Client: Which surface does this minibinder cover? The target is a 2'-5' RNA ligase family protein.

Target: MRAAETAYPVEKHMASVSLVFDDEQNAYLQELSEKMNLDFGEFIPHVTLINVTEQDMPRLKAAAAALPVLDKLVLDGVNFLPDKAGNCVWVELRTQKTAWMVEARQRLLAALDGIHPGLDVDGFRPHITLGCVEAGTLDDVNMSAIPGQLPVITEPRAAACYNGVHGKVVEVVE

Starting binder: LYVLYGSDPDDDNPDILYVKVSRVELTEADIRLIRRMIREAVRLVREEGSAAAAKRVRRRVPLAQ

Consultant: It covers an exposed strand around target residues D76 to P82, plus nearby loops and a helical patch including L138 and M143. A binder strand pairs with V78 and F80, while the binder's first helix lies alongside. The binder has 65 residues, so every higher number here belongs to the target. All the structures and binding outcomes we discuss are computed predictions, not measurements.

Client: What do D8L and R46Q do?

Consultant: Binder D8 forms a salt bridge with target R94, and R46 hydrogen-bonds to the backbone of G86. The variant performs about the same in silico, so the start remains the running best. Q46 keeps that bond while L8 loses contact, suggesting the bridge is dispensable.

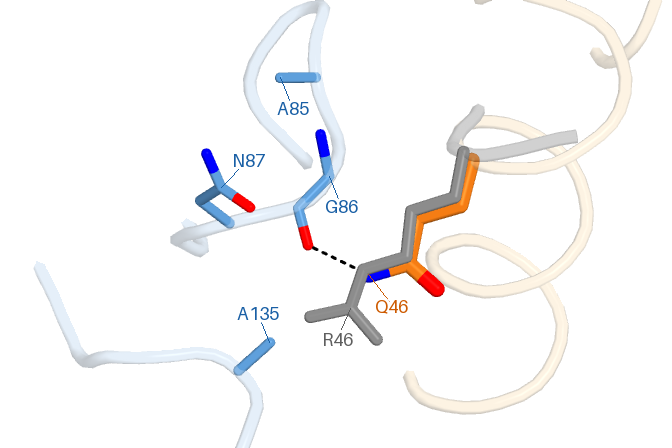
R46Q near target G86, with the old side chain gray, the new one orange and target residues blue. The close-ups each come from a single predicted structure, whose polar contacts are dashed; a bond that most other predictions lack is treated as absent in the text.

Client: What about L1G with K20F?

Consultant: L1 has no steady contact, and K20, on the pairing strand, sits against the like-charged R94. This variant is far more likely to bind, by the model, and becomes the running best. F20 spreads across D76 through N79 and R94, while G1 stays uninvolved. Replacing charge repulsion with a broad ring probably explains the gain.

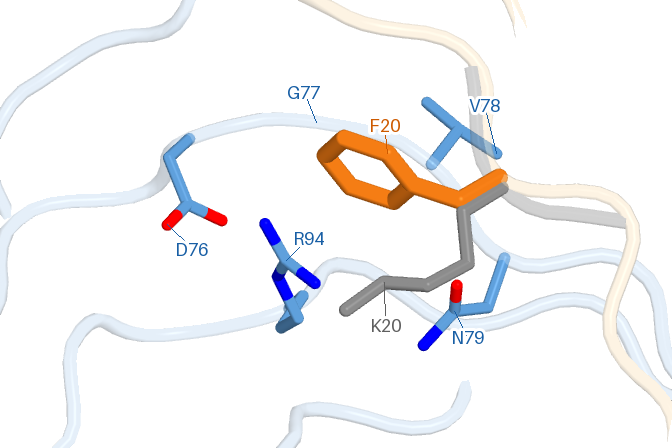
K20F beside target D76 through N79 and R94.

Client: And L17I, F20I and L26E?

Consultant: F20 covers the target strand, while loop residues L17 and L26 graze the areas around P82 and M143, respectively. The calculation strongly disfavors the variant. I17 meets P82 and E26 stays peripheral, but I20 hardly reaches the strand, so losing the ring is a plausible cause.

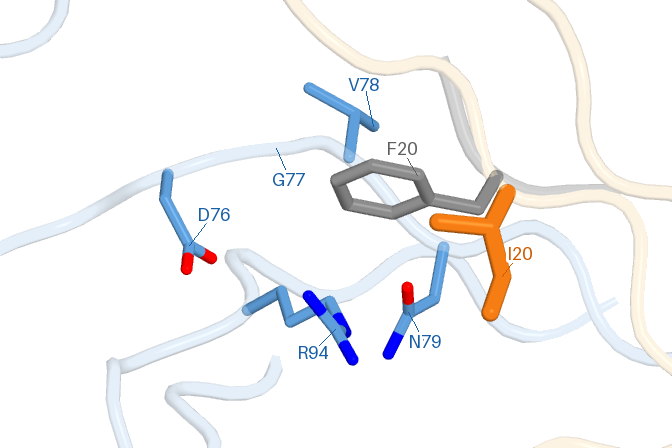
F20I with target D76 through N79 and R94.

Client: How do R23F and L26V fare?

Consultant: Loop residue R23 rests on D76 and L150, and L26 brushes M143 and I146. The pair underperforms in silico. F23 touches a much wider patch and bonds to D76's backbone, though binder A41 loses P82. Extra contact evidently does not guarantee a better prediction.

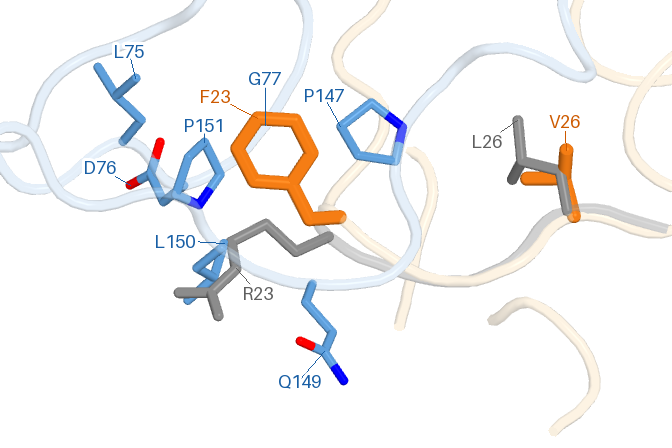
R23F and L26V with target D76, P147 and L150.

Client: What happens with I16V and R23A?

Consultant: I16 lies against L81, and R23 against D76 and L150. The calculation has no real preference. V16 retains L81, A23 retains L150, and backbone hydrogen bonds form from A23 to D76 and V24 to G148. The long arginine appears unnecessary.

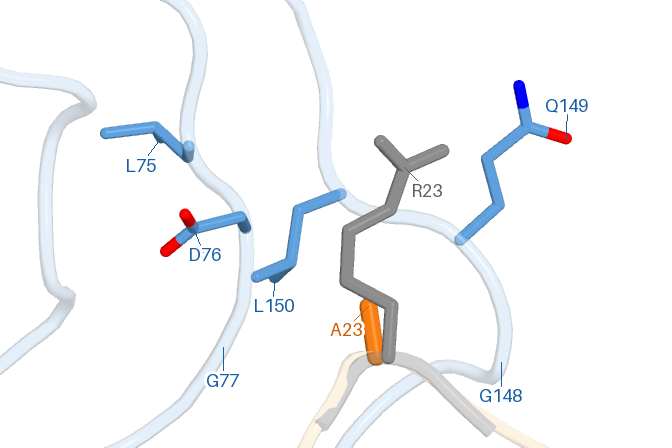
R23A near target D76, G148 and L150.

Client: And F20V with E25N?

Consultant: F20 lies across the target strand, while loop residue E25 skims G148. By the model, this variant is less likely to bind. N25 changes little, but V20 makes only glancing contact and R23 loses its partners. Valine is probably too short to replace the ring.

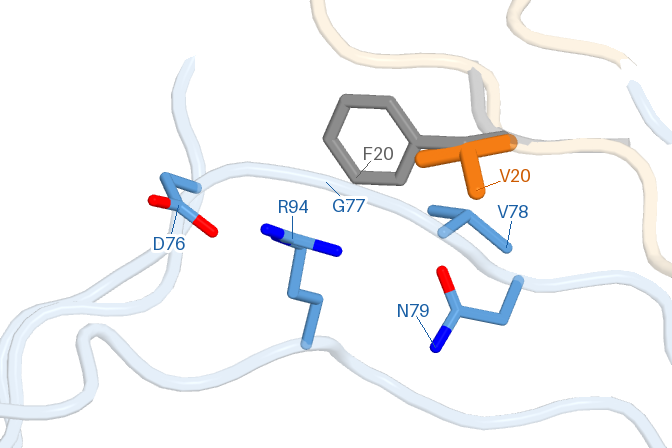
F20V beside target V78, N79 and R94.

Client: What of F20Y and A41Q?

Consultant: F20 contacts the strand and R94, and A41, in the first helix, sits against P82. The variant underperforms badly in silico. Y20 hydrogen-bonds to R94 and D76's backbone, while Q41 scarcely meets P82. The hydroxyl may be costly to bury, or glutamine too large; the effects cannot be separated.

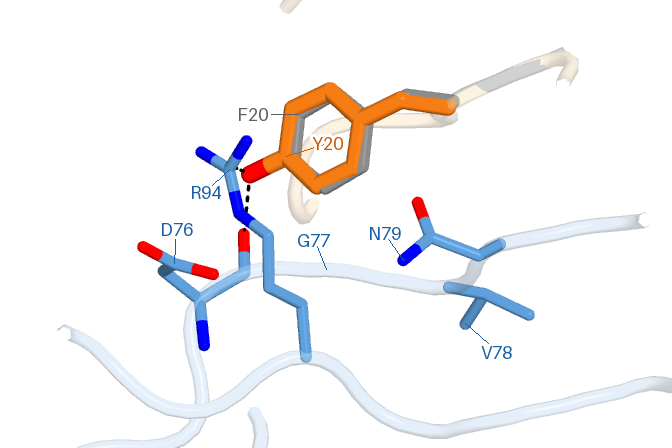
F20Y with target D76, G77 and R94.

Client: How about V21F and I38Y?

Consultant: Strand residue V21 bonds to V78's backbone and touches F80, while helix residue I38 nestles among F80, V89 and L138. The pair is heavily disfavored by the calculation. F21 adds I146, and Y38 trades V89 for M143 and bonds to L138's backbone. Neighboring contacts rearrange, suggesting the rings crowd this hydrophobic patch.

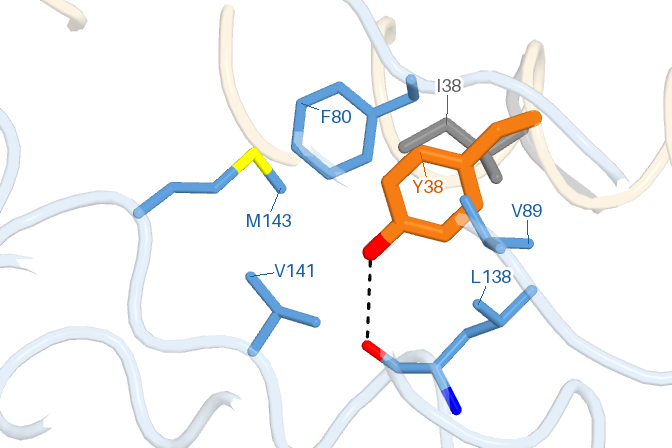
I38Y among target F80, V89, L138 and M143.

Client: What do V19L and R46Q give?

Consultant: V19 pairs with F80 through the backbone, and R46 bonds to G86. This combination underperforms in silico. Both bonds survive and L19 leans on F80, but A41 loses P82. Since R46Q appeared in a neutral variant, the bulkier leucine is the likelier cause.

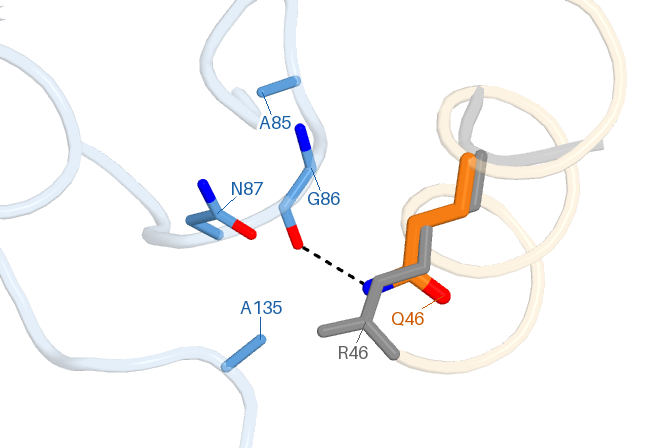
R46Q near target A85, G86 and N87.

Client: And V19Y with F20K?

Consultant: V19 bonds to F80, and F20 covers the adjoining strand surface. The variant is much less likely to bind, by the model. Y19 loses the backbone bond and K20 touches only D76. Weaker strand pairing and a positive charge near R94 may both contribute.

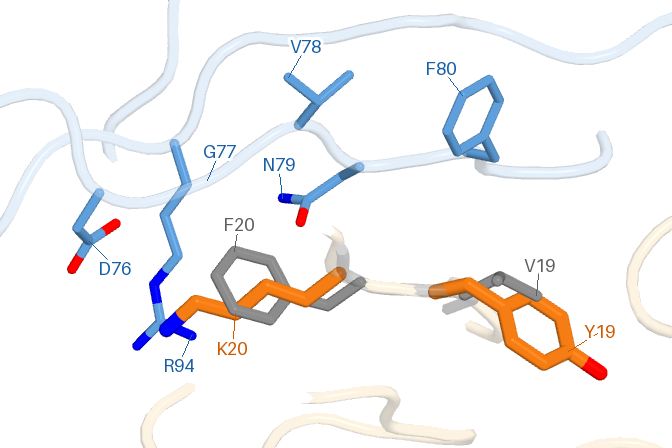
F20K and V19Y with target D76, F80 and R94.

Client: What about V24R and R39F?

Consultant: Loop residue V24 grazes P147 and G148, and helix residue R39 forms a salt bridge with D139. The calculation disfavors the change. R24 gains a backbone bond to G148 and F39 meets L138, which perhaps fails to repay losing the bridge and A41's contact with P82.

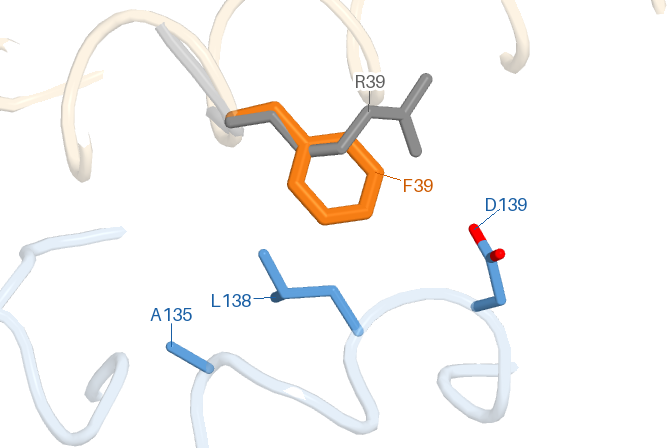
R39F beside target L138 and D139.

Client: How do R23P, K55R and A64S fare?

Consultant: R23 touches D76 and L150, while K55 and A64 have no steady target contact. The variant outperforms the running best in silico and replaces it. P23 keeps both partners, V24 bonds to G148's backbone, and R55 and S64 stay off the interface. Proline may stiffen the loop, though no mutation is isolated.

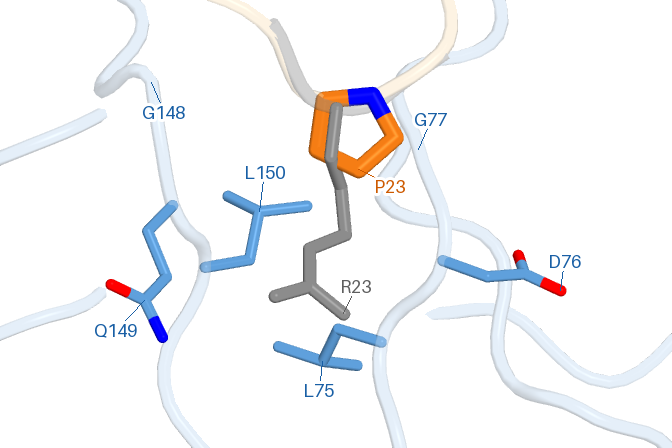
R23P near target D76, G148 and L150.

Client: And D12I, V19S and S22N?

Consultant: Loop residue D12 contacts G123 and F124, V19 pairs with F80, and S22 brushes D76. By the model, binding becomes far less likely. The binder shifts: I12 ends up near K84, N22 bonds to D76, and S19 bonds to N79 and R94 instead of F80. Disrupted strand pairing may be responsible.

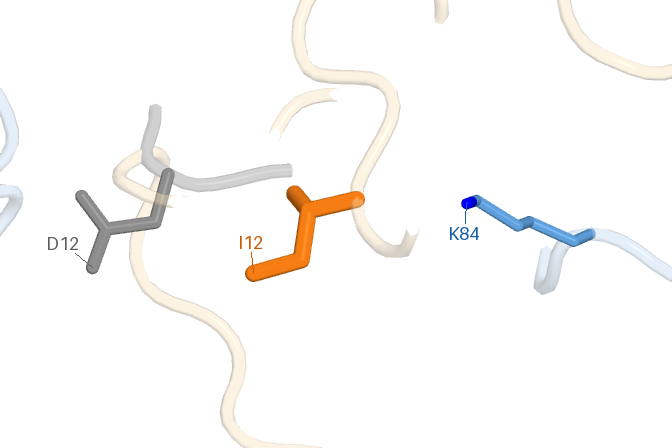
D12I near target K84, with the old binder laid onto the new pose.

Client: What happens with D12G and R35G?

Consultant: D12 hydrogen-bonds to F124's backbone, while helix residue R35 bonds to those of D139 and V141 and touches M143. The result is roughly a tie in silico. Both glycines give up nearly all contact, so these bonds seem to add little, perhaps because water competes for them.

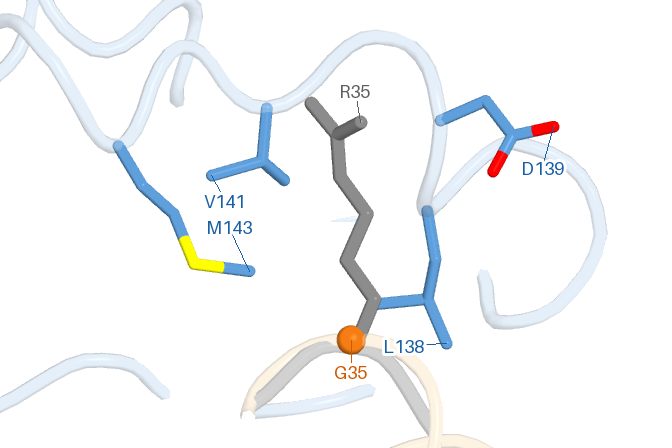
R35G with target D139, V141 and M143.

Client: What of V24K and V42A?

Consultant: V24 bonds to G148, and helix residue V42 touches P82, G86 and A135. The variant is about as likely to bind, by the model. K24 preserves the backbone bond and A42 keeps only P82, suggesting valine's other contacts are optional.

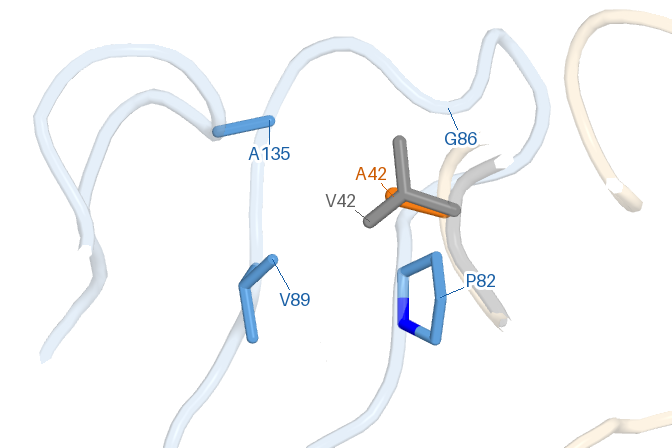
V42A among target P82, G86 and A135.

Client: How about Y5L and I31E?

Consultant: Y5, in the first strand, has no steady contact, and helix residue I31 lies against M143 and S144. The calculation favors this variant, making it the running best. E31 keeps both contacts and adds a hydrogen bond to S144's backbone. That may explain the gain, although L5, still off the interface, could act through the fold.

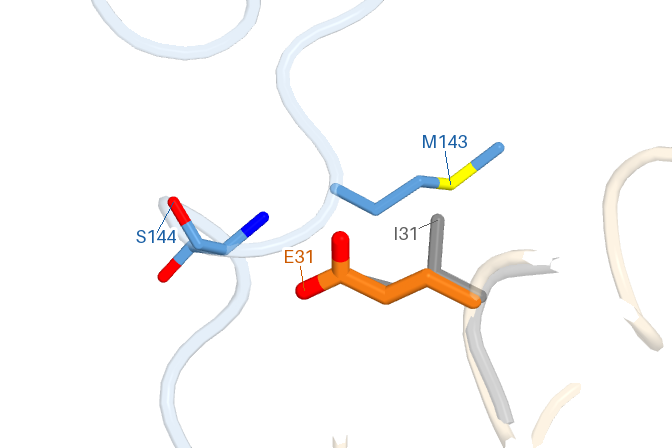
I31E beside target M143 and S144.

Client: And D11A, D12S and Y18V?

Consultant: D11 forms a salt bridge with R125, D12 meets G123 and F124, and strand residue Y18 touches N79 and L81. Little changes in silico. A11 still touches R125 and V18 keeps N79, while S12 mostly disengages. New bridges from D8 and D10 to R94 may compensate.

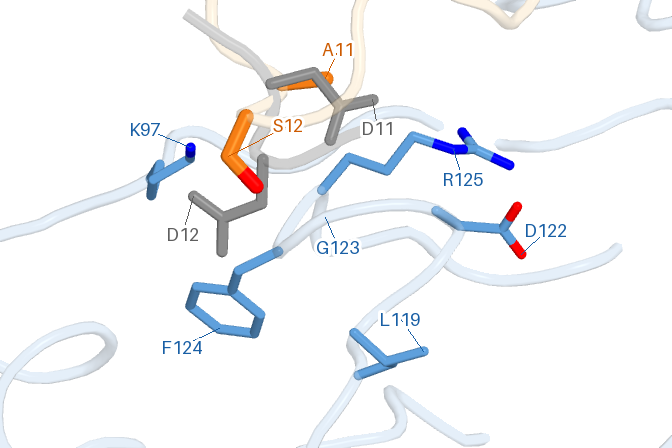
D12S and D11A near target G123, F124 and R125.

Client: What do P23I and I38F do?

Consultant: P23 rests on D76 and L150, and I38 on F80, V89 and L138. This pair is disfavored by the calculation. I23 widens its contacts, while F38 swaps V89 for M143, as tyrosine did. A poorly fitting ring or a looser loop could be the cause.

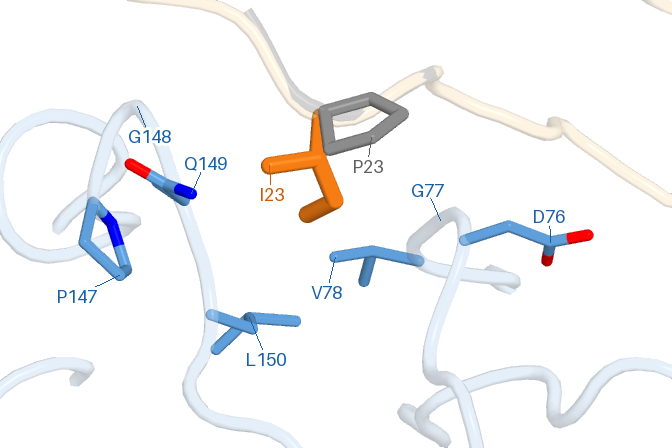
P23I with target D76, G148 and L150.

Client: What about E25S and I34V?

Consultant: E25 skims G148, and helix residue I34 touches M143. The calculation rates the variant about level with the running best, which stays. Both smaller residues keep those contacts, so the trimmed atoms probably matter little.

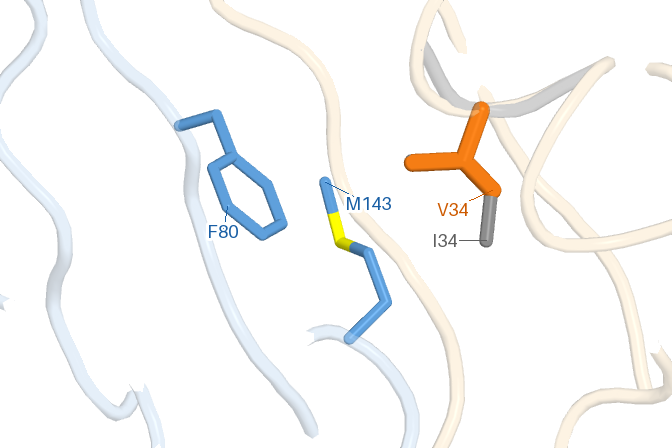
I34V near target F80 and M143.

Client: Which design is best overall?

Consultant: It carries L1G, Y5L, K20F, R23P, I31E, K55R and A64S. By the model, it is far more likely to bind than the start, and its interface is confidently predicted.

Final binder: GYVLLGSDPDDDNPDILYVFVSPVELTEADERLIRRMIREAVRLVREEGSAAAARRVRRRVPLSQ

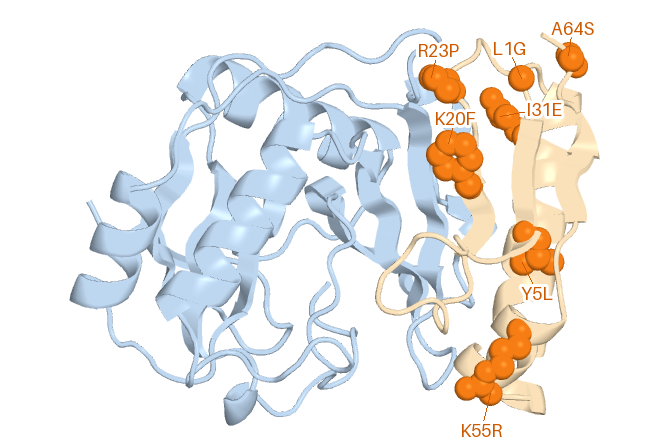
The final complex, with the target pale blue, the binder pale orange and side chains that differ from the start as orange spheres.

Client: What does this target want from a binder?

Consultant: The predictions favor a binder strand whose V19 and V21 pair with target F80 and V78, with phenylalanine at 20 covering the surface beside R94. Proline suits loop position 23. Along the helix, they favor glutamate at 31 near S144, isoleucine at 38 in the hydrophobic patch, arginine at 39 facing D139, and a small alanine at 41 against P82. Positions 11, 12, 34, 35 and 42 appear to tolerate smaller residues.

Because the mutations come in groups, single-position preferences are inferences. Still, the predictions argue against replacing F20 with lysine, valine, isoleucine or possibly tyrosine, disturbing V19, or putting aromatic rings at 21, 23, 38 or 39.